# Refining a minibinder against a C-type lectin domain-containing protein

The target is a C-type lectin domain-containing protein from Eutheria, or possibly one domain of it.

Target sequence: MTSEITYAEVRFQNESKFSGINSASSAETAWSCCPKNWKPFSSNCYFISTESASWQNSEKDCARMEAHLLVINTQEEQDFIFQNLQEESAYFVGLSDPEGQRHWQWVDQTPYNESSTFWHPQEPSDPNERCVVLNFRKTPKRWRWGWNDVHCVVRQRSVCEMMKIHL

Starting binder: MKEKHIFIADLTIKTEGNKITANEKITYEGPKETVTFTREFTVEAPKNKEKVIKKIQKHFLKWLDFLIKFLTQ

A model of the two together, with the target as the first chain:
């Protein structure tokens, strides 16, 4: 079924305060940035949600910002993310098992590599838990962040990821 | 019965010295929800401020095009 736009309006507003320094020469400049409240790391921007939603609604919220749920590629990326999370909360990432057969899939089709995972000990534990969160778990010897499978319909916070904006 | 899909896209660009700040706002009113998306970013552009402003406008229109497709498909 095809939906069509009822109305669309685009409004541009330019506000200038002082004529700054003017350059006489033209040079091509590559510039990259993250939106306000998104945290930069390497070539990406990360948004850590304070609102909770199901896994599917969390991914939809990321997609509306041209992002996706977090895909963890390296230890360094994971360490950066963990430094920015609250220990009392759990955060969806972009890893799921849609068919319930322990065939974990990243939302961006990055191949799942079992030798490069960060599951808590004895996780994943339940074939009905088909979505993944980052959560902080206390053990007798130390506290650590890791991956835990959960039901996809439980409401959790989330982490969105996108590439830096290149201008 | 036709579904209502209304988009209002506002881009405000503020220039002060070498800094260009873009405030992007897209309000969507659809059959199941009304929602506002906002992004803000700042760029230091000591040269070619007008070229950077044009790139920001193009980037904003691409985001609007993406949202139209994402929310109405």
């Amino acid at each position: 079924m095809t939906s069509e736009i009822t109305y669309a309006e685009v409004r541009f507003q330019n506000e200038s305060k002082f004529s700054g320094i003017n350059s006489a020469s033209s040079a091509e400049t590559a510039w990259s940035c993250c939106p306000k409240n998104w945290k930069p790391f390497s070539s990406n921007c990360y948004f850590i949600s304070t609102e909770s939603a199901s896994w599917q609604n969390s991914e939809k919220d990321c997609a509306r910002m041209e992002a996706h749920l977090l895909v963890i590629n390296t230890q360094e990326e994971q360490d950066f993310i963990f430094q920015n999370l609250q220990e009392e909360s759990a955060y969806f990432v972009g890893l799921s098992d849609p068919e319930g057969q322990r065939h974990w899939q990243w939302v961006d089709q990055t191949p799942y590599n079992e030798s490069s995972t960060f599951w808590h000990p004895q996780e994943p534990s339940d074939p009905n838990e088909r979505c993944v969160v980052l959560n902080f778990r206390k053990t007798p010897k130390r506290w650590r962040w890791g991956w835990n499978d959960v039901h996809c319909v439980v409401r959790q916070r989330s982490v969105c990821e996108m590439m830096k904006i290149h201008l | 019965m036709k579904e209502k899909h209304i988009f209002i896209a506002d881009l405000t660009i503020k220039t002060e010295g070498n800094k260009i700040t873009a405030n992007e706002k897209i309000t969507y009113e659809g059959p199941k929800e009304t929602v506002t998306f906002t992004r803000e970013f700042t760029v230091e552009a000591p040269k070619n401020k007008e070229k950077v402003i044009k790139k920001i406008q193009k980037h904003f229109l691409k985001w609007l095009d993406f949202l139209i497709k994402f929310l109405t498909q």

Every structure and binding outcome here is predicted by computation, not measured.

## 1. Three replacements along one strand

Problem: What do p.Val35Arg, p.Glu40Asp and p.Val43Ile do together on the binder's third strand?

Solution: The design is less likely to bind, by the model, so the starting binder remains the baseline. Originally, Glu40 pairs its backbone with target Lys36 and Val43 rests against target Trp31. The variant cannot be placed reliably on the target, leaving no contacts to explain the loss.

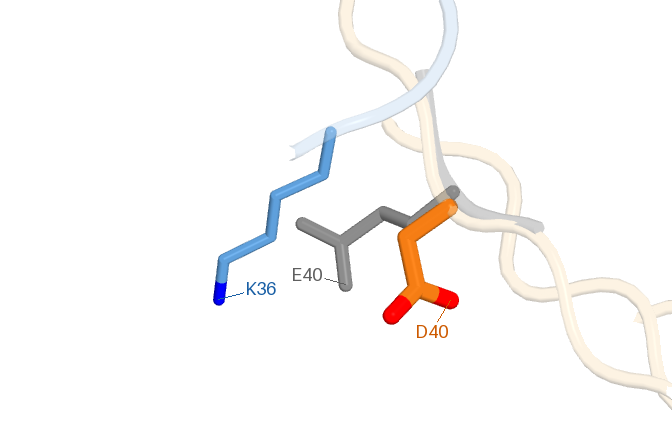
The p.Glu40Asp replacement beside target Lys36, with the old side chain gray, the new one orange and the target blue. Here and below, any dashes link polar atoms that lie close in one sampled model; the discussion ignores those that don't recur across predictions.

## 2. Tyrosine at position 68

Problem: Does the binder's helix benefit from the larger, aromatic side chain of p.Ile68Tyr?

Solution: Predicted binding is about as likely as before, and Ile68 stays. Isoleucine touches target Ile5, whereas tyrosine touches target Thr6, apparently an even trade.

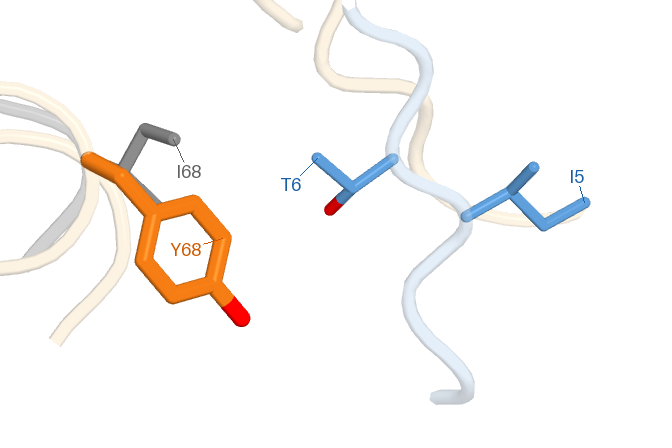
The p.Ile68Tyr replacement with target Ile5 and Thr6.

## 3. Isoleucine at position 43

Problem: What does p.Val43Ile do on its own?

Solution: By the model, this design is more likely to bind, and it becomes the baseline. Valine reaches only target Trp31, while isoleucine also meets Cys33 and Leu167, suggesting that its extra carbon fills this hydrophobic patch better. Binder Glu44 and Lys55 also gain hydrogen bonds to target Trp31 and Leu167, respectively.

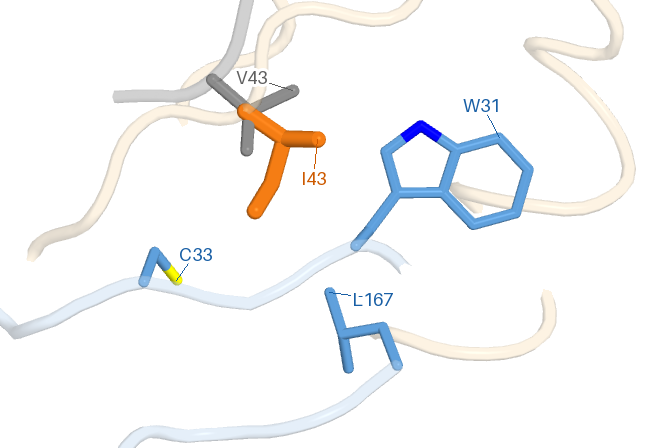
The p.Val43Ile replacement with target Trp31, Cys33 and Leu167.

## 4. Two lysines and an aspartate

Problem: How does the binder fare with p.Glu3Lys on the first strand, p.Glu40Asp on the third and p.Phe70Lys on the helix?

Solution: It is less likely to bind in the model, and the baseline holds. Lys3 removes a like-charge pairing with target Glu4, and Asp40 keeps the backbone bond to target Lys36. Lys70 largely gives up phenylalanine's contact with target Ala63 and Arg64. No single replacement can be blamed.

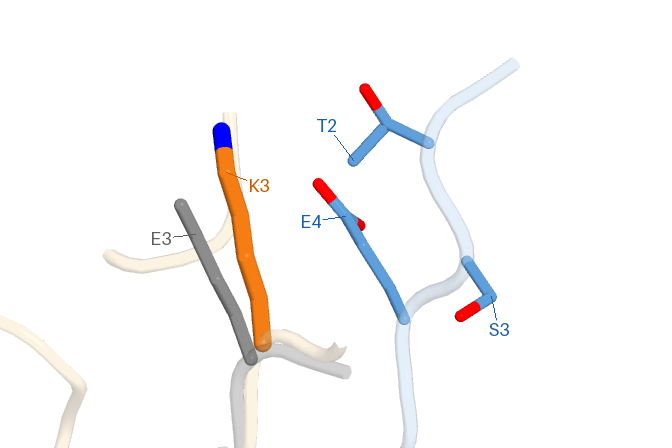
The p.Glu3Lys replacement with target Thr2, Ser3 and Glu4.

## 5. Lysine at position 70

Problem: What happens with p.Phe70Lys alone?

Solution: The modelled chance of binding hardly moves, so Phe70 stays. Lysine only grazes target Ala63, but binder Phe66 now meets target Arg64, perhaps compensating. This replacement alone does not account for the previous loss.

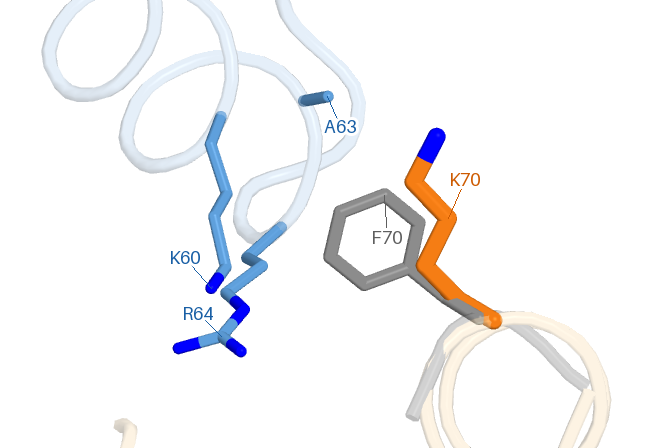
The p.Phe70Lys replacement with target Lys60, Ala63 and Arg64.

## 6. Arginine at position 35

Problem: Does p.Val35Arg, by itself, suit the third strand?

Solution: The model finds binding about equally likely, and the baseline is unchanged. Valine scarcely reaches target Arg64. Arginine lies against it and forms a salt bridge with target Asp61, but repulsion between the two arginines may cancel that benefit.

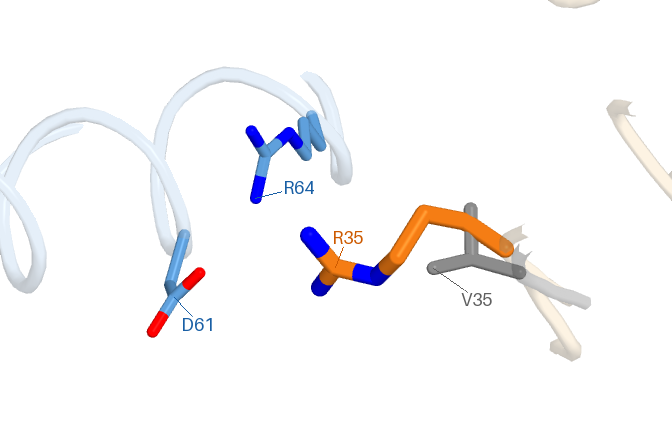
The p.Val35Arg replacement with target Asp61 and Arg64.

## 7. Isoleucine at position 41

Problem: What comes of trading a ring for a branched side chain on the third strand, with p.Phe41Ile?

Solution: Binding becomes less likely, by the model, and Phe41 stays. Phenylalanine spans target Cys33 and Ile165, while isoleucine keeps only Ile165. Both are hydrophobic, so the broad, flat shape of the ring probably matters.

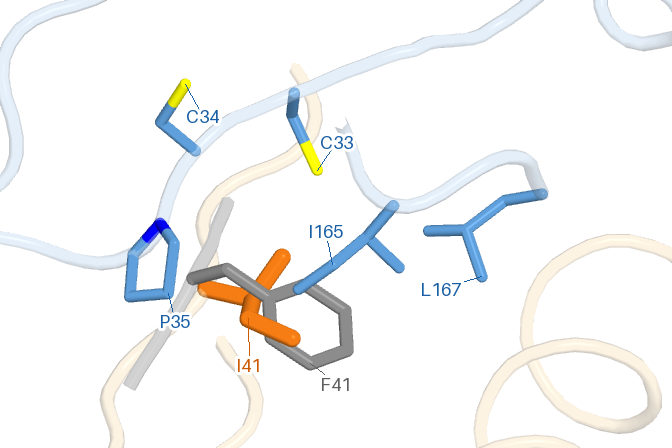
The p.Phe41Ile replacement with target Cys33, Cys34, Pro35, Ile165 and Leu167.

## 8. Glutamate at position 7

Problem: How does the first strand respond to the charge of p.Phe7Glu?

Solution: The design is predicted to be about as likely to bind, and is not carried forward. Glutamate loses contact with target Thr6 but still touches Ala8 and keeps the backbone hydrogen bonds to Tyr7 and Glu9. Such bonds need no particular side chain, which may explain the tolerance.

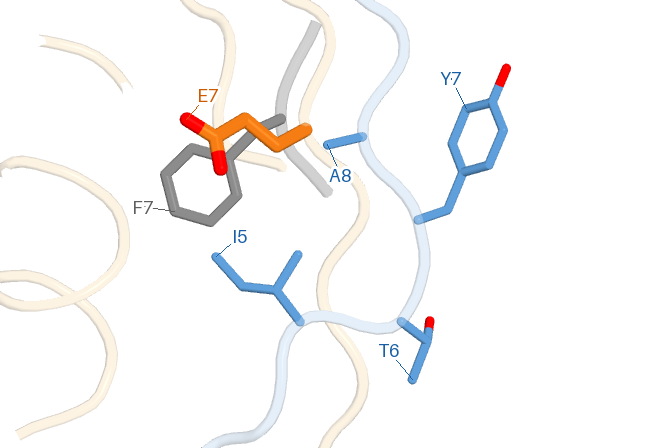
The p.Phe7Glu replacement with target Ile5, Thr6, Tyr7 and Ala8.

## 9. Valine at position 55

Problem: Does a short, hydrophobic side chain, from p.Lys55Val, suit the helix?

Solution: The model makes this design less likely to bind, so Lys55 stays. Lysine both leans on target Leu167 and hydrogen-bonds to its backbone. Valine keeps the contact, but its side chain cannot make the bond, a plausible cause of the loss. Binder Ile43 also loses touch with target Cys33.

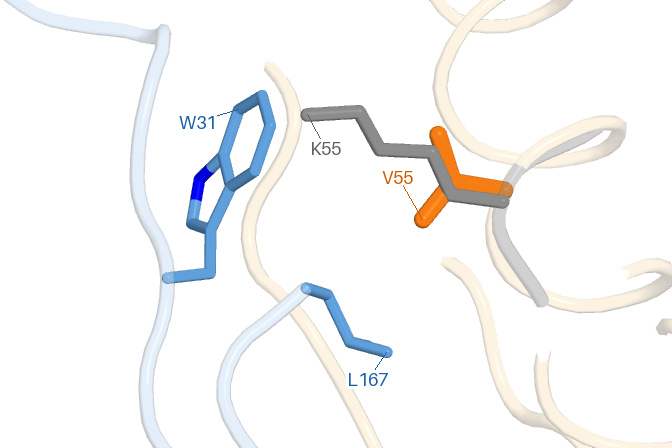
The p.Lys55Val replacement with target Trp31 and Leu167.

## 10. Glutamine at position 10

Problem: What follows when p.Asp10Gln removes a charge from the first strand?

Solution: The computed likelihood of binding is essentially unchanged, and Asp10 stays. Its salt bridge with target Arg11 gives way to glancing contacts with Arg11 and Gln13. The bridge seems dispensable, perhaps because neighboring backbone bonds already hold the strands together.

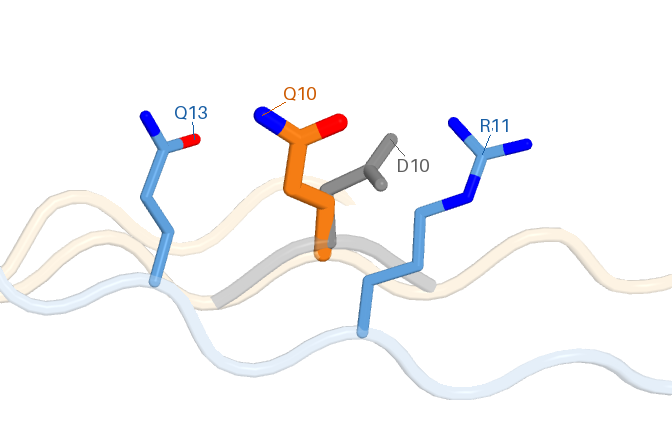
The p.Asp10Gln replacement with target Arg11 and Gln13.

## 11. Tyrosine at position 63

Problem: How does the smaller aromatic side chain of p.Trp63Tyr fare on the helix?

Solution: The design is far more likely to bind, by the model, and becomes the baseline. Like tryptophan, tyrosine hydrogen-bonds to the backbone of target Arg64 and sits against Glu66, though it no longer touches Met65. Contacts also shift on the first strand, where binder His5 gains backbone bonding to target Thr6. The smaller ring may fit more easily, but the contacts do not explain so large a gain.

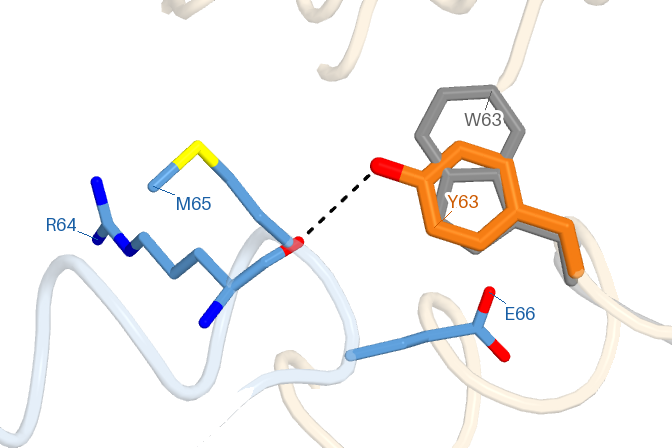
The p.Trp63Tyr replacement with target Arg64, Met65 and Glu66.

## 12. Methionine at position 6

Problem: Does the more flexible side chain of p.Ile6Met matter on the first strand?

Solution: Binding is about equally likely in the prediction, and Ile6 stays. Both residues lie against target Tyr7, so either hydrophobic shape seems to serve.

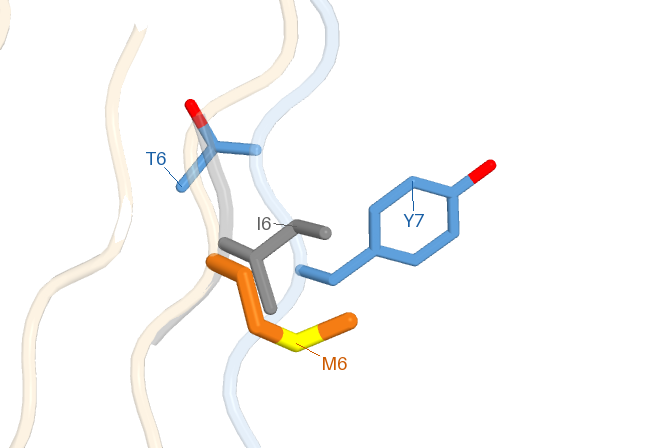
The p.Ile6Met replacement with target Thr6 and Tyr7.

## 13. Two leucines and an arginine

Problem: What is the joint effect of p.Phe41Leu on the third strand, p.Ala45Arg in a loop and p.Phe66Leu on the helix?

Solution: The result is less likely to bind, by the model, and none is kept. Leu41 retains target Cys33 and Ile165 and adds Pro35. Arg45 loses alanine's faint contact with target Trp31, and Leu66 only brushes target Ala63 and Glu66, where phenylalanine rests against Glu66. Losing the rings may matter, but the effects cannot be separated.

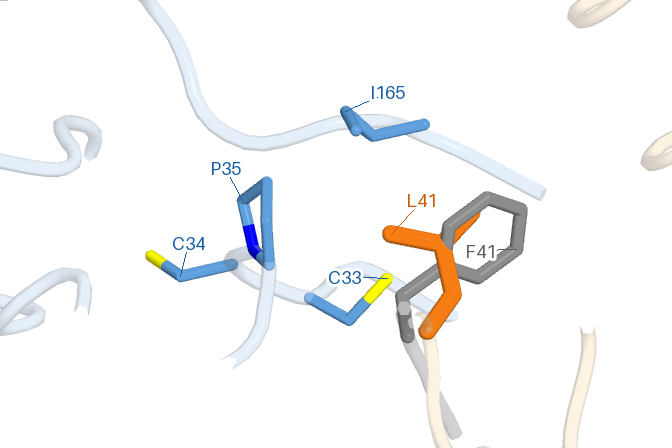
The p.Phe41Leu replacement with target Cys33, Cys34, Pro35 and Ile165.

## 14. Alanine at position 66

Problem: What happens when p.Phe66Ala trims this helix side chain to a methyl group?

Solution: Predicted binding is less likely, so Phe66 stays. Alanine hardly reaches target Glu66, and no other contacts change. This suggests that the ring's broad surface is useful here, consistent with leucine's weak contact in the previous trial.

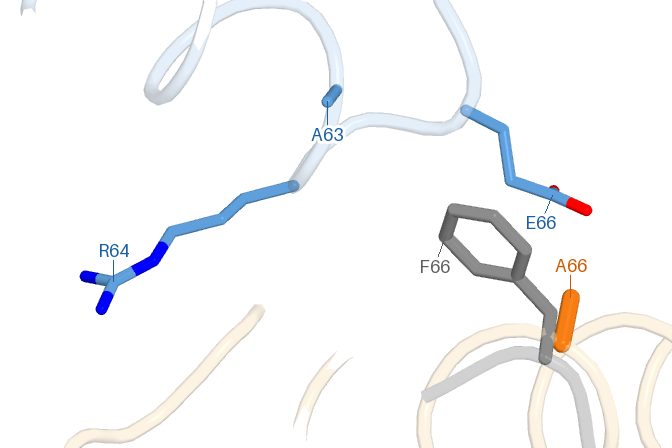
The p.Phe66Ala replacement with target Ala63, Arg64 and Glu66.

## 15. Histidine at position 13

Problem: Does the polar ring of p.Ile13His suit the first strand?

Solution: By the model, binding is about as likely as before, and the baseline stands. Histidine preserves the backbone bonds to target Gln13 and Glu15 and adds a contact with Asn14, to no evident benefit.

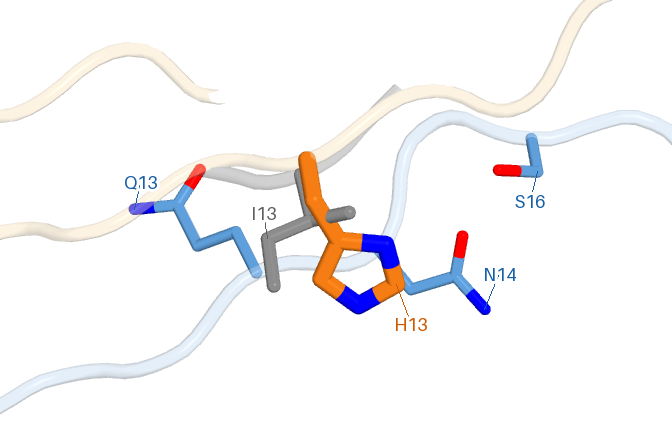
The p.Ile13His replacement with target Gln13, Asn14 and Ser16.

## 16. Arginine, leucine and aspartate

Problem: What do p.Val35Arg and p.Phe37Leu on the third strand do alongside p.Leu71Asp on the helix?

Solution: Together they make the design more likely to bind, by the model, and all three join the baseline. Each faces target Arg64. Asp71 forms a salt bridge where leucine makes only slight contact, Leu37 keeps phenylalanine's contact, and Arg35 lies alongside despite its like charge. The new acid plausibly offsets that repulsion, but neither Asp71 nor Leu37 is tested alone, so the credit belongs to the group.

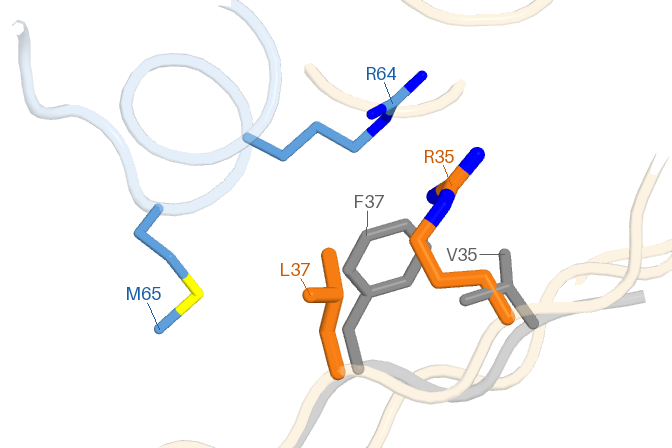
The p.Phe37Leu and p.Val35Arg replacements with target Arg64 and Met65.

## What the predictions favor

The best design carries p.Val35Arg, p.Phe37Leu, p.Val43Ile, p.Trp63Tyr and p.Leu71Asp. It has a confidently predicted interface and is far more likely to bind than the starting binder, by the model.

Final binder: MKEKHIFIADLTIKTEGNKITANEKITYEGPKETRTLTREFTIEAPKNKEKVIKKIQKHFLKYLDFLIKFDTQ

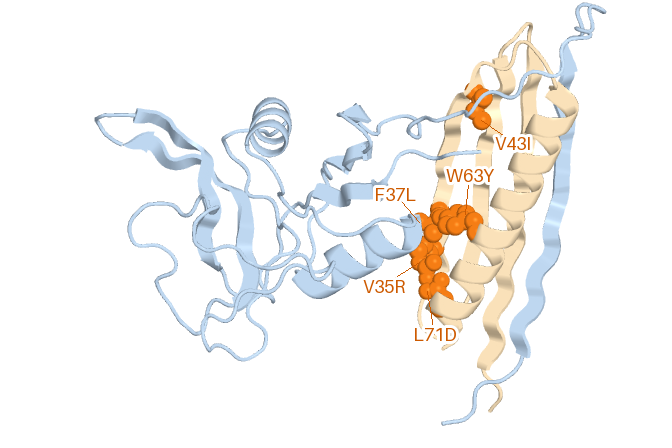
The whole final complex, with the target pale blue, the binder pale orange and side chains that differ from the start as orange spheres.

The predictions favor a binder whose first strand pairs, backbone to backbone, with the target from Ile5 to Lys17. Side chains seem to matter less along this stretch, where binder positions 6, 7, 10 and 13 each tolerate a replacement.

At the target's hydrophobic patch of Trp31, Cys33, Ile165 and Leu167, they favor phenylalanine at binder position 41, isoleucine over valine at 43, and lysine at 55. Around target Arg64 and Glu66, they favor tyrosine over tryptophan at binder position 63, a large ring at 66, and the combination of Arg35, Leu37 and an acidic Asp71.

The predictions argue against isoleucine at binder position 41, valine at 55 and alanine at 66. Aspartate at 40 also deserves caution: it appears in two unfavorable combinations, though it is never tested alone.